Residue replacements in a nanobody modelled against a four helix bundle protein

The target was a four helix bundle protein, with the sequence: MYEEISKLIAFQKAHELVIELYKITAHFPREEIYSLTSQLRRSTASVPSNIVEGRARETNAEYKRFLIIARGSIEETRYHLLLSRDLKYISAEQYQNLENKACEVSKMLNALIKKINS

The starting nanobody binder, numbered sequentially rather than by an antibody scheme, was: EVQLVESGGGVVQPGGSLRLSCAASGSTGRIIIMAWYRQAPGKQRELVALIDSTIGTISADSVKGRFTISRVNAKDTVYLQMNSLRPEDTALYYCYMLDLSGDDADDYWGQGTLVTVSS

All structures and binding outcomes below were computational predictions, and none was measured.

The first variant was I55N/L98F/G102P. In the binder, CDR2 residue I55 had rested against target I9, Q12 and K13, while in CDR3, L98 grazed target M108 and the G102 backbone hydrogen-bonded to target K107. The replacements were expected to lower affinity for the target. No reliable pose emerged, so lost hydrophobic contact, added bulk and a stiffened loop were all possible causes.

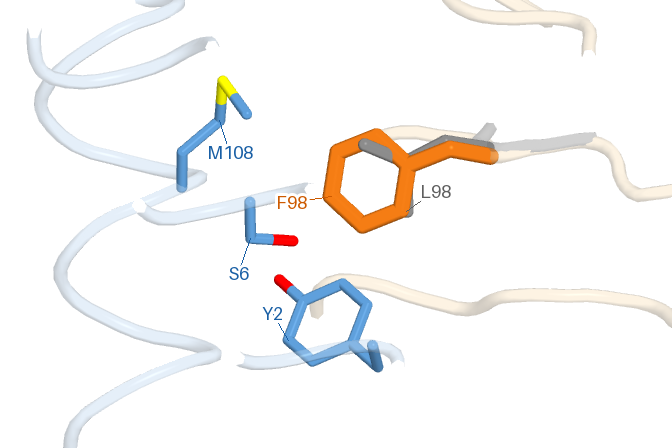
Binder L98F, overlaid on the earlier pose, near target Y2, S6 and M108, with the old side chain gray, the new one orange and target residues blue. Here and below, any dashes link polar atoms that lie close in one sampled model; the text follows the consensus of the predictions, so the two can differ.

The starting design next received I55T/L98V/D103N, altering the same isoleucine and leucine along with CDR3 residue D103, which had brushed target K107 and N110. Predicted binding worsened, and the complex could not be modelled with confidence. Shortening two hydrophobic side chains may have loosened the fit.

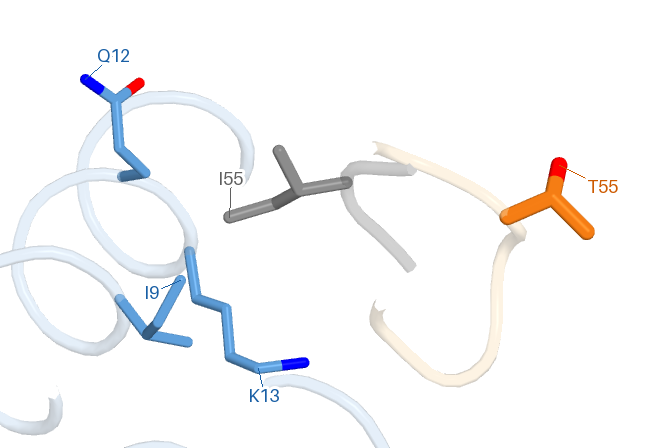
Binder I55T, overlaid on the earlier pose, near target I9, Q12 and K13.

In I33M/L50F/D107I, the original CDR1 residue I33 had touched target I9, and CDR2 residue L50 target I5 and I9. Binder D107, in CDR3, had lain against target Y2 and formed a salt bridge with target K115. Predicted binding was reduced, with no dependable pose. Isoleucine could not keep the salt bridge, and phenylalanine may have crowded the target's isoleucines.

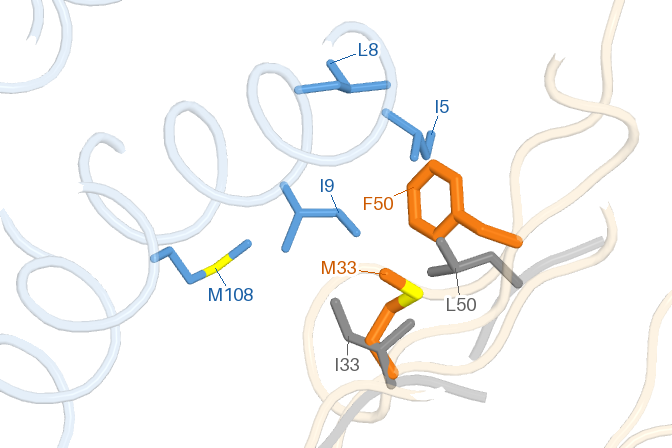
Binder L50F and I33M near target I5, L8, I9 and M108.

Variant I32L/D99E/A105G changed peripheral binder residues. I32 in CDR1 had skimmed target K13 and E104; in CDR3, D99 had no stable partner and A105 lightly touched target K107 and A111. Modelled affinity fell. The pose was uncertain, and the faint original contacts did not explain the decline.

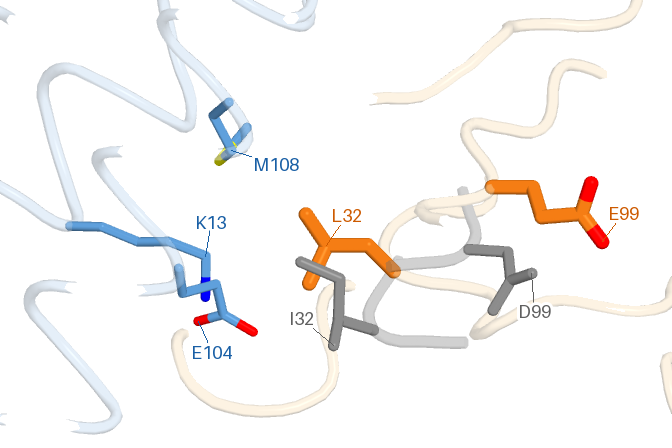
Binder I32L and D99E near target K13, E104 and M108.

Variant I31L/L98I/A105G involved binder I31, a CDR1 residue without a lasting contact, and the marginal contacts of L98 with target M108 and A105 with target K107 and A111. Introducing it was predicted to raise binding, and it became the working design. Binder L31 reached target E104, I98 settled against target Y2 and I5, and G105 grazed target Y2, A111 and K115. Framework Y37 gained a hydrogen bond to target E4, while CDR3 residue Y96 met target M1 and hydrogen-bonded to the target Y2 backbone. Closer seating against the target's N-terminus probably helped, although no replacement was isolated.

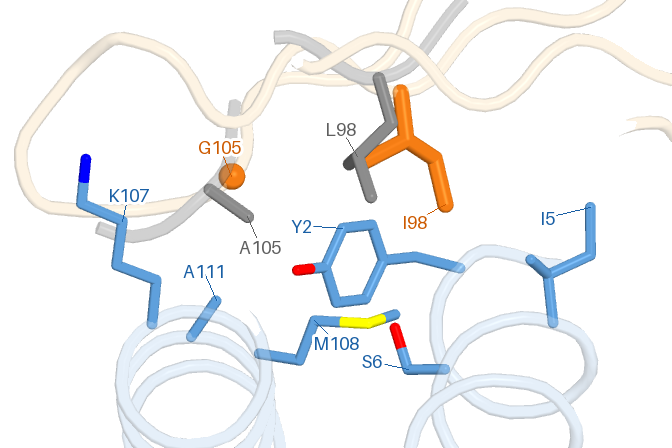
Binder L98I and A105G near target Y2, I5, S6, K107, M108 and A111.

In the working design, binder I32 had no persistent contact, A35 in CDR1 just reached target I5, and L50 touched target I9. Changing them with I32L/A35V/L50V tended to worsen computed binding. The new residues behaved much like the old, but binder Y37 lost its hydrogen bond to target E4 and binder Y96 left target M1, suggesting an indirect disturbance at the N-terminus.

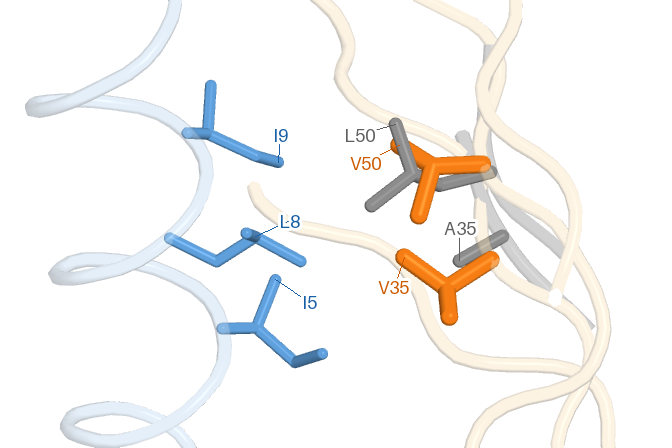
Binder L50V and A35V near target I5, L8 and I9.

Variant L50V/D99R/D104N again shortened the leucine beside target I9, and replaced the unpartnered binder D99 and CDR3 residue D104, which had formed a salt bridge with target K114. It was expected to raise affinity and became the working design. Binder V50 touched both target I5 and I9, R99 found no regular partner, and N104 only grazed target A111 and K114. Binder D103 gained a hydrogen bond to target N110, and the G105 backbone one to target K115, while the L100 backbone lost its bond to target K107. A resettled CDR3 may have outweighed the lost salt bridge. L50V had also appeared in the preceding variant, so it could not be credited alone.

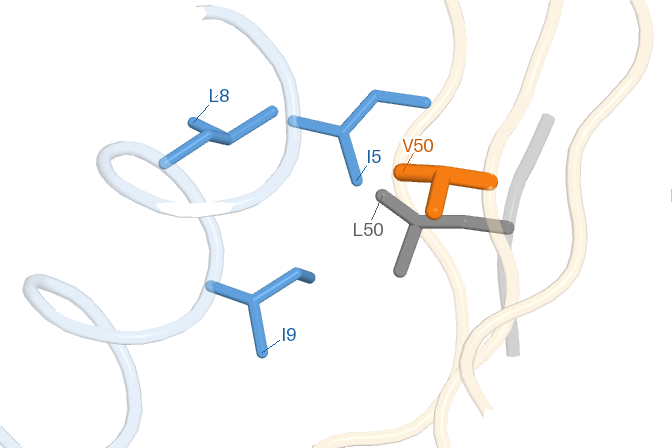
Binder L50V near target I5, L8 and I9.

Variant V50K/I55Y/I98L replaced hydrophobic binder residues: V50 against target I5 and I9, I55 against target I9, Q12, K13 and now E16, and I98 against target Y2 and I5. Predicted binding worsened sharply, and no credible pose remained. Lysine probably suited the nonpolar patch poorly, since burying an unpaired charge is costly, but the other replacements may have contributed.

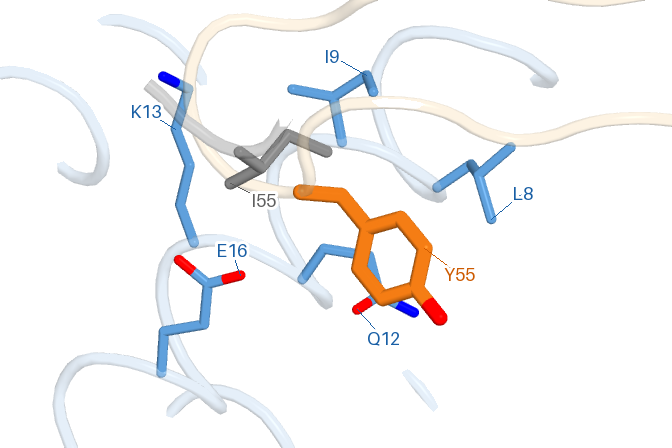
Binder I55Y, overlaid on the earlier pose, near target L8, I9, Q12, K13 and E16.

Before I98F/L100I, binder I98 had contacted target Y2 and I5, and L100 target M108. Computed binding after these replacements was greatly reduced. F98 instead faced target M108 and A111, and I100 target K107. New contacts included a salt bridge from binder R30 to target E104, but binder V50, I58 and Y96 lost target I9, Q12 and M1, respectively. The ring seemed to have shifted the binder away from the N-terminal helix, a loss the gains did not offset.

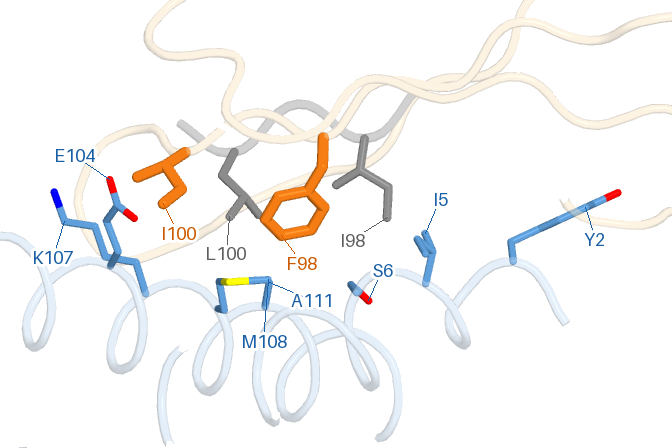
Binder I98F and L100I near target Y2, I5, S6, E104, K107, M108 and A111.

Variant I55V/Y96F/D106E changed binder I55, which lay along target I9, Q12, K13 and E16, and Y96, which touched target M1 and I5 and hydrogen-bonded to the target Y2 backbone. Binder D106 had only skimmed target Y2 and K115. Modelled affinity dropped steeply, without a trustworthy pose. Valine's shorter reach and the missing tyrosine hydroxyl were plausible causes.

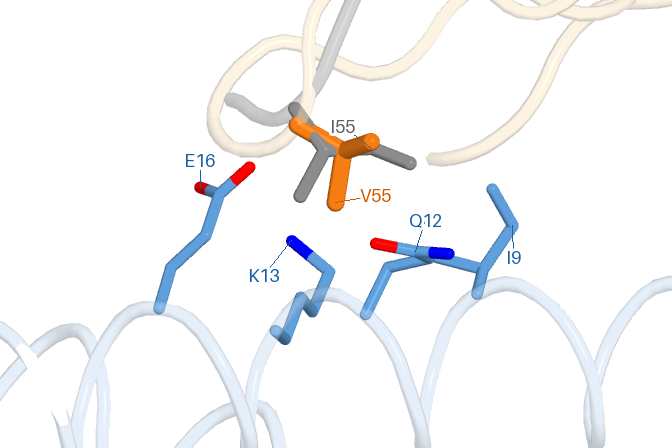
Binder I55V near target I9, Q12, K13 and E16.

Variant N104Q/G105V/D107N was confined to CDR3, where N104 had brushed target A111 and K114, the G105 backbone had bonded to target K115, and D107 had rested on target Y2. Introducing it was predicted to lower binding substantially. The binder could not be placed reliably; valine may have prevented a backbone conformation that glycine allowed.

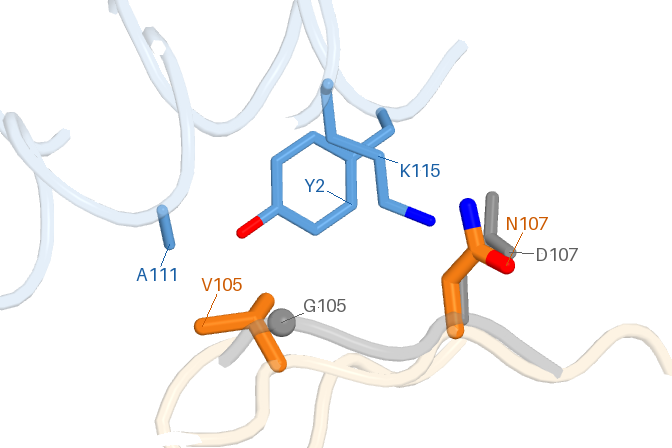
Binder G105V and D107N, overlaid on the earlier pose, near target Y2, A111 and K115.

Variant Y96F/D103A/N104Y replaced binder Y96, with its bond to the target Y2 backbone, and N104, with its light contacts to target A111 and K114. It also replaced D103, which had touched target K114 and hydrogen-bonded to target N110. The combination tended to worsen predicted binding severely and left the pose unresolved. Neither phenylalanine nor alanine offers a side-chain hydrogen bond, which may explain the loss.

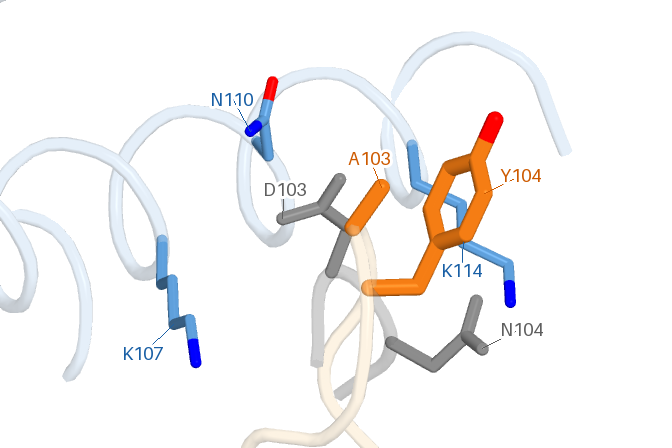
Binder D103A and N104Y near target K107, N110 and K114.

In L100I/D103S, the outgoing binder leucine had touched target M108, and the aspartate target N110 and K114. The pair was expected to raise affinity and was carried into the working design. I100 spanned target K107, M108 and A111, while S103 stayed against target N110 and hydrogen-bonded to target K114. Broader packing and a compact polar contact probably suited this helix. The earlier decline with I98F/L100I therefore pointed toward the phenylalanine, although the contributions here remained unseparated.

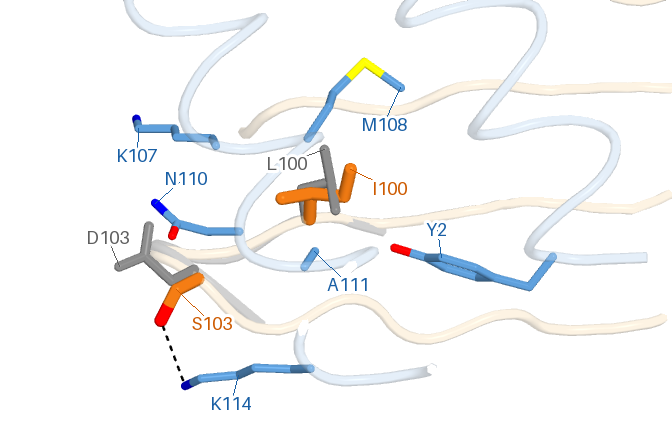
Binder L100I and D103S near target Y2, K107, M108, N110, A111 and K114.

Variant I55L/I98L/G105I exchanged the binder isoleucines lying against target I9, Q12, K13 and E16 and against target Y2 and I5, plus the glycine bonded to target K115. Predicted binding worsened markedly, with no convincing pose. Leucine preserves hydrophobicity but branches differently, so shape may have mattered, as may added bulk at binder position 105.

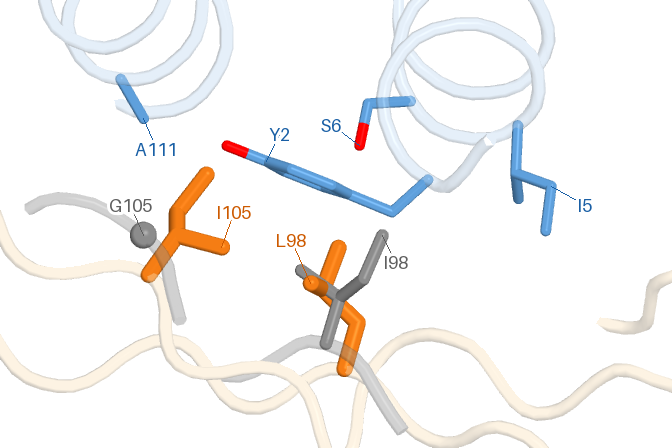
Binder G105I and I98L near target Y2, I5, S6 and A111.

Variant I98Y/S103R/G105A enlarged binder I98 beside target Y2 and I5, S103 beside target N110 and K114, and G105 beside target K115. Computed binding was much reduced, and no reliable arrangement was found. Crowding was one possible reason, and repulsion between the arginine and target K114 another.

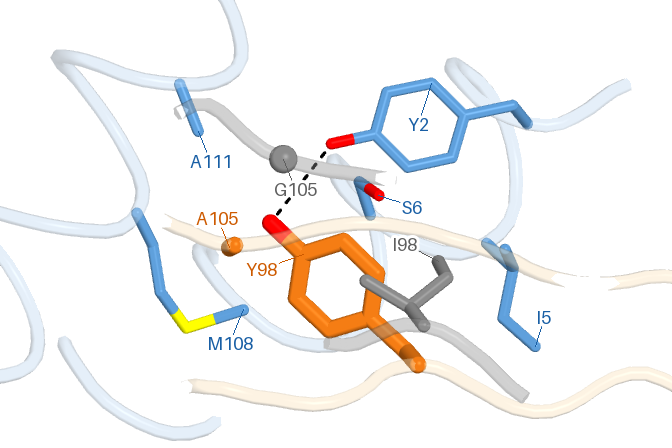
Binder I98Y and G105A near target Y2, I5, S6, M108 and A111.

Before I55T/G102H, binder I55 had covered target I9, Q12, K13 and E16, and G102 had grazed target K107. Modelled affinity afterwards was lower. T55 kept target Q12, K13 and E16 but lost I9, and H102 made no sustained contact. The smaller, more polar threonine probably gave up useful hydrophobic contact.

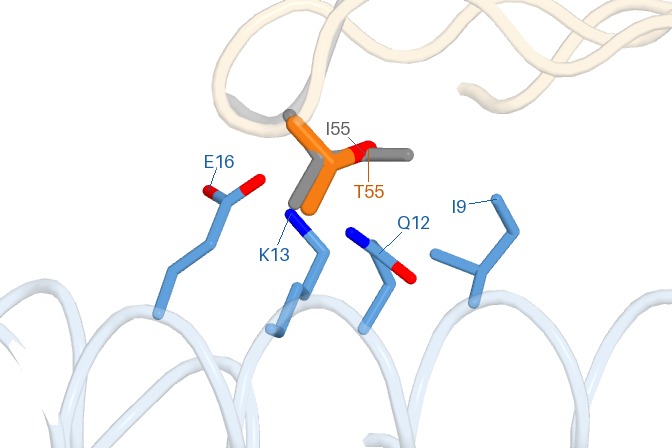
Binder I55T near target I9, Q12, K13 and E16.

Variant L31F/S103E/G105D replaced binder L31, which had touched target E104, and S103 and G105, which had hydrogen-bonded to target K114 and K115. Introducing it was predicted to lower binding greatly, and the pose became uncertain. Although acidic side chains might complement these lysines, the loop may not have accommodated them.

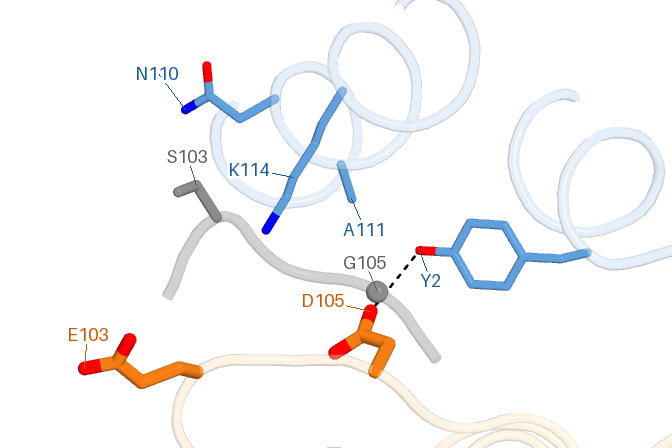
Binder G105D and S103E near target Y2, N110, A111 and K114.

Variant D52E/I55F/S103T changed binder D52 in CDR2, which had touched target I9 and formed a salt bridge with target K13, the nearby I55 along target I9 to E16, and S103 beside target N110 and K114. It tended to worsen predicted binding. E52 retained the salt bridge but approached the like-charged target E104, F55 lost target K13, and binder I33 lost target M108, while T103 kept the serine's contacts. Repulsion and poorer CDR2 packing were the likelier causes.

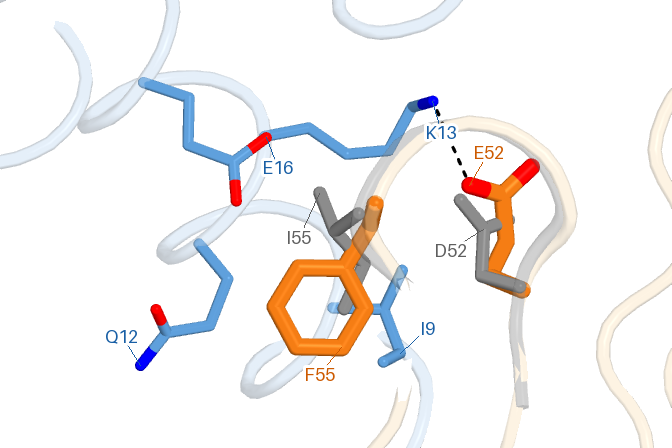
Binder I55F and D52E near target I9, Q12, K13 and E16.

The best design overall carried I31L/L50V/L98I/D99R/L100I/D103S/D104N/A105G. Its predicted binding was far better than that of the starting design, with moderate confidence in the modelled interface. Its sequence was: EVQLVESGGGVVQPGGSLRLSCAASGSTGRLIIMAWYRQAPGKQRELVAVIDSTIGTISADSVKGRFTISRVNAKDTVYLQMNSLRPEDTALYYCYMIRISGSNGDDYWGQGTLVTVSS

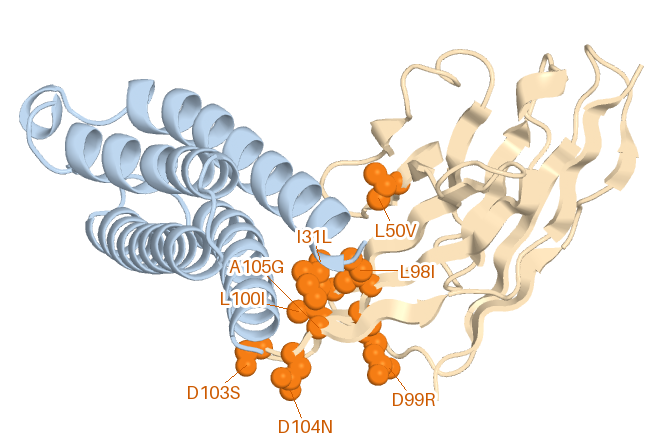
The final complex, with the target pale blue, the binder pale orange and side chains that differ from the start as orange spheres.

The predictions favored hydrophobic coverage of target M1, Y2, I5, L8 and I9, supplied by binder I33, L47, V50, I55, I58 and I98, with Y37 and Y96 adding hydrogen bonds to target E4 and the Y2 backbone. Isoleucine suited binder positions 55 and 98, since every variant that removed it fared worse. At target K13, the short acidic binder D52 and hydrogen-bonding T54 were retained. Along the target's C-terminal helix, the predictions favored aliphatic binder L31 at target E104 and I100 across target K107, M108 and A111, small neutral polar residues at binder 103 and 104 for target K114, and glycine at binder 105 for target K115.

They disfavored aromatic rings at binder positions 55 and 98, lysine or phenylalanine at 50, loss of the hydroxyl at 96, a longer acid at 52, long charged residues at 103, and any side chain replacing the glycine at 105. Because every variant combined replacements, these preferences remained inferences.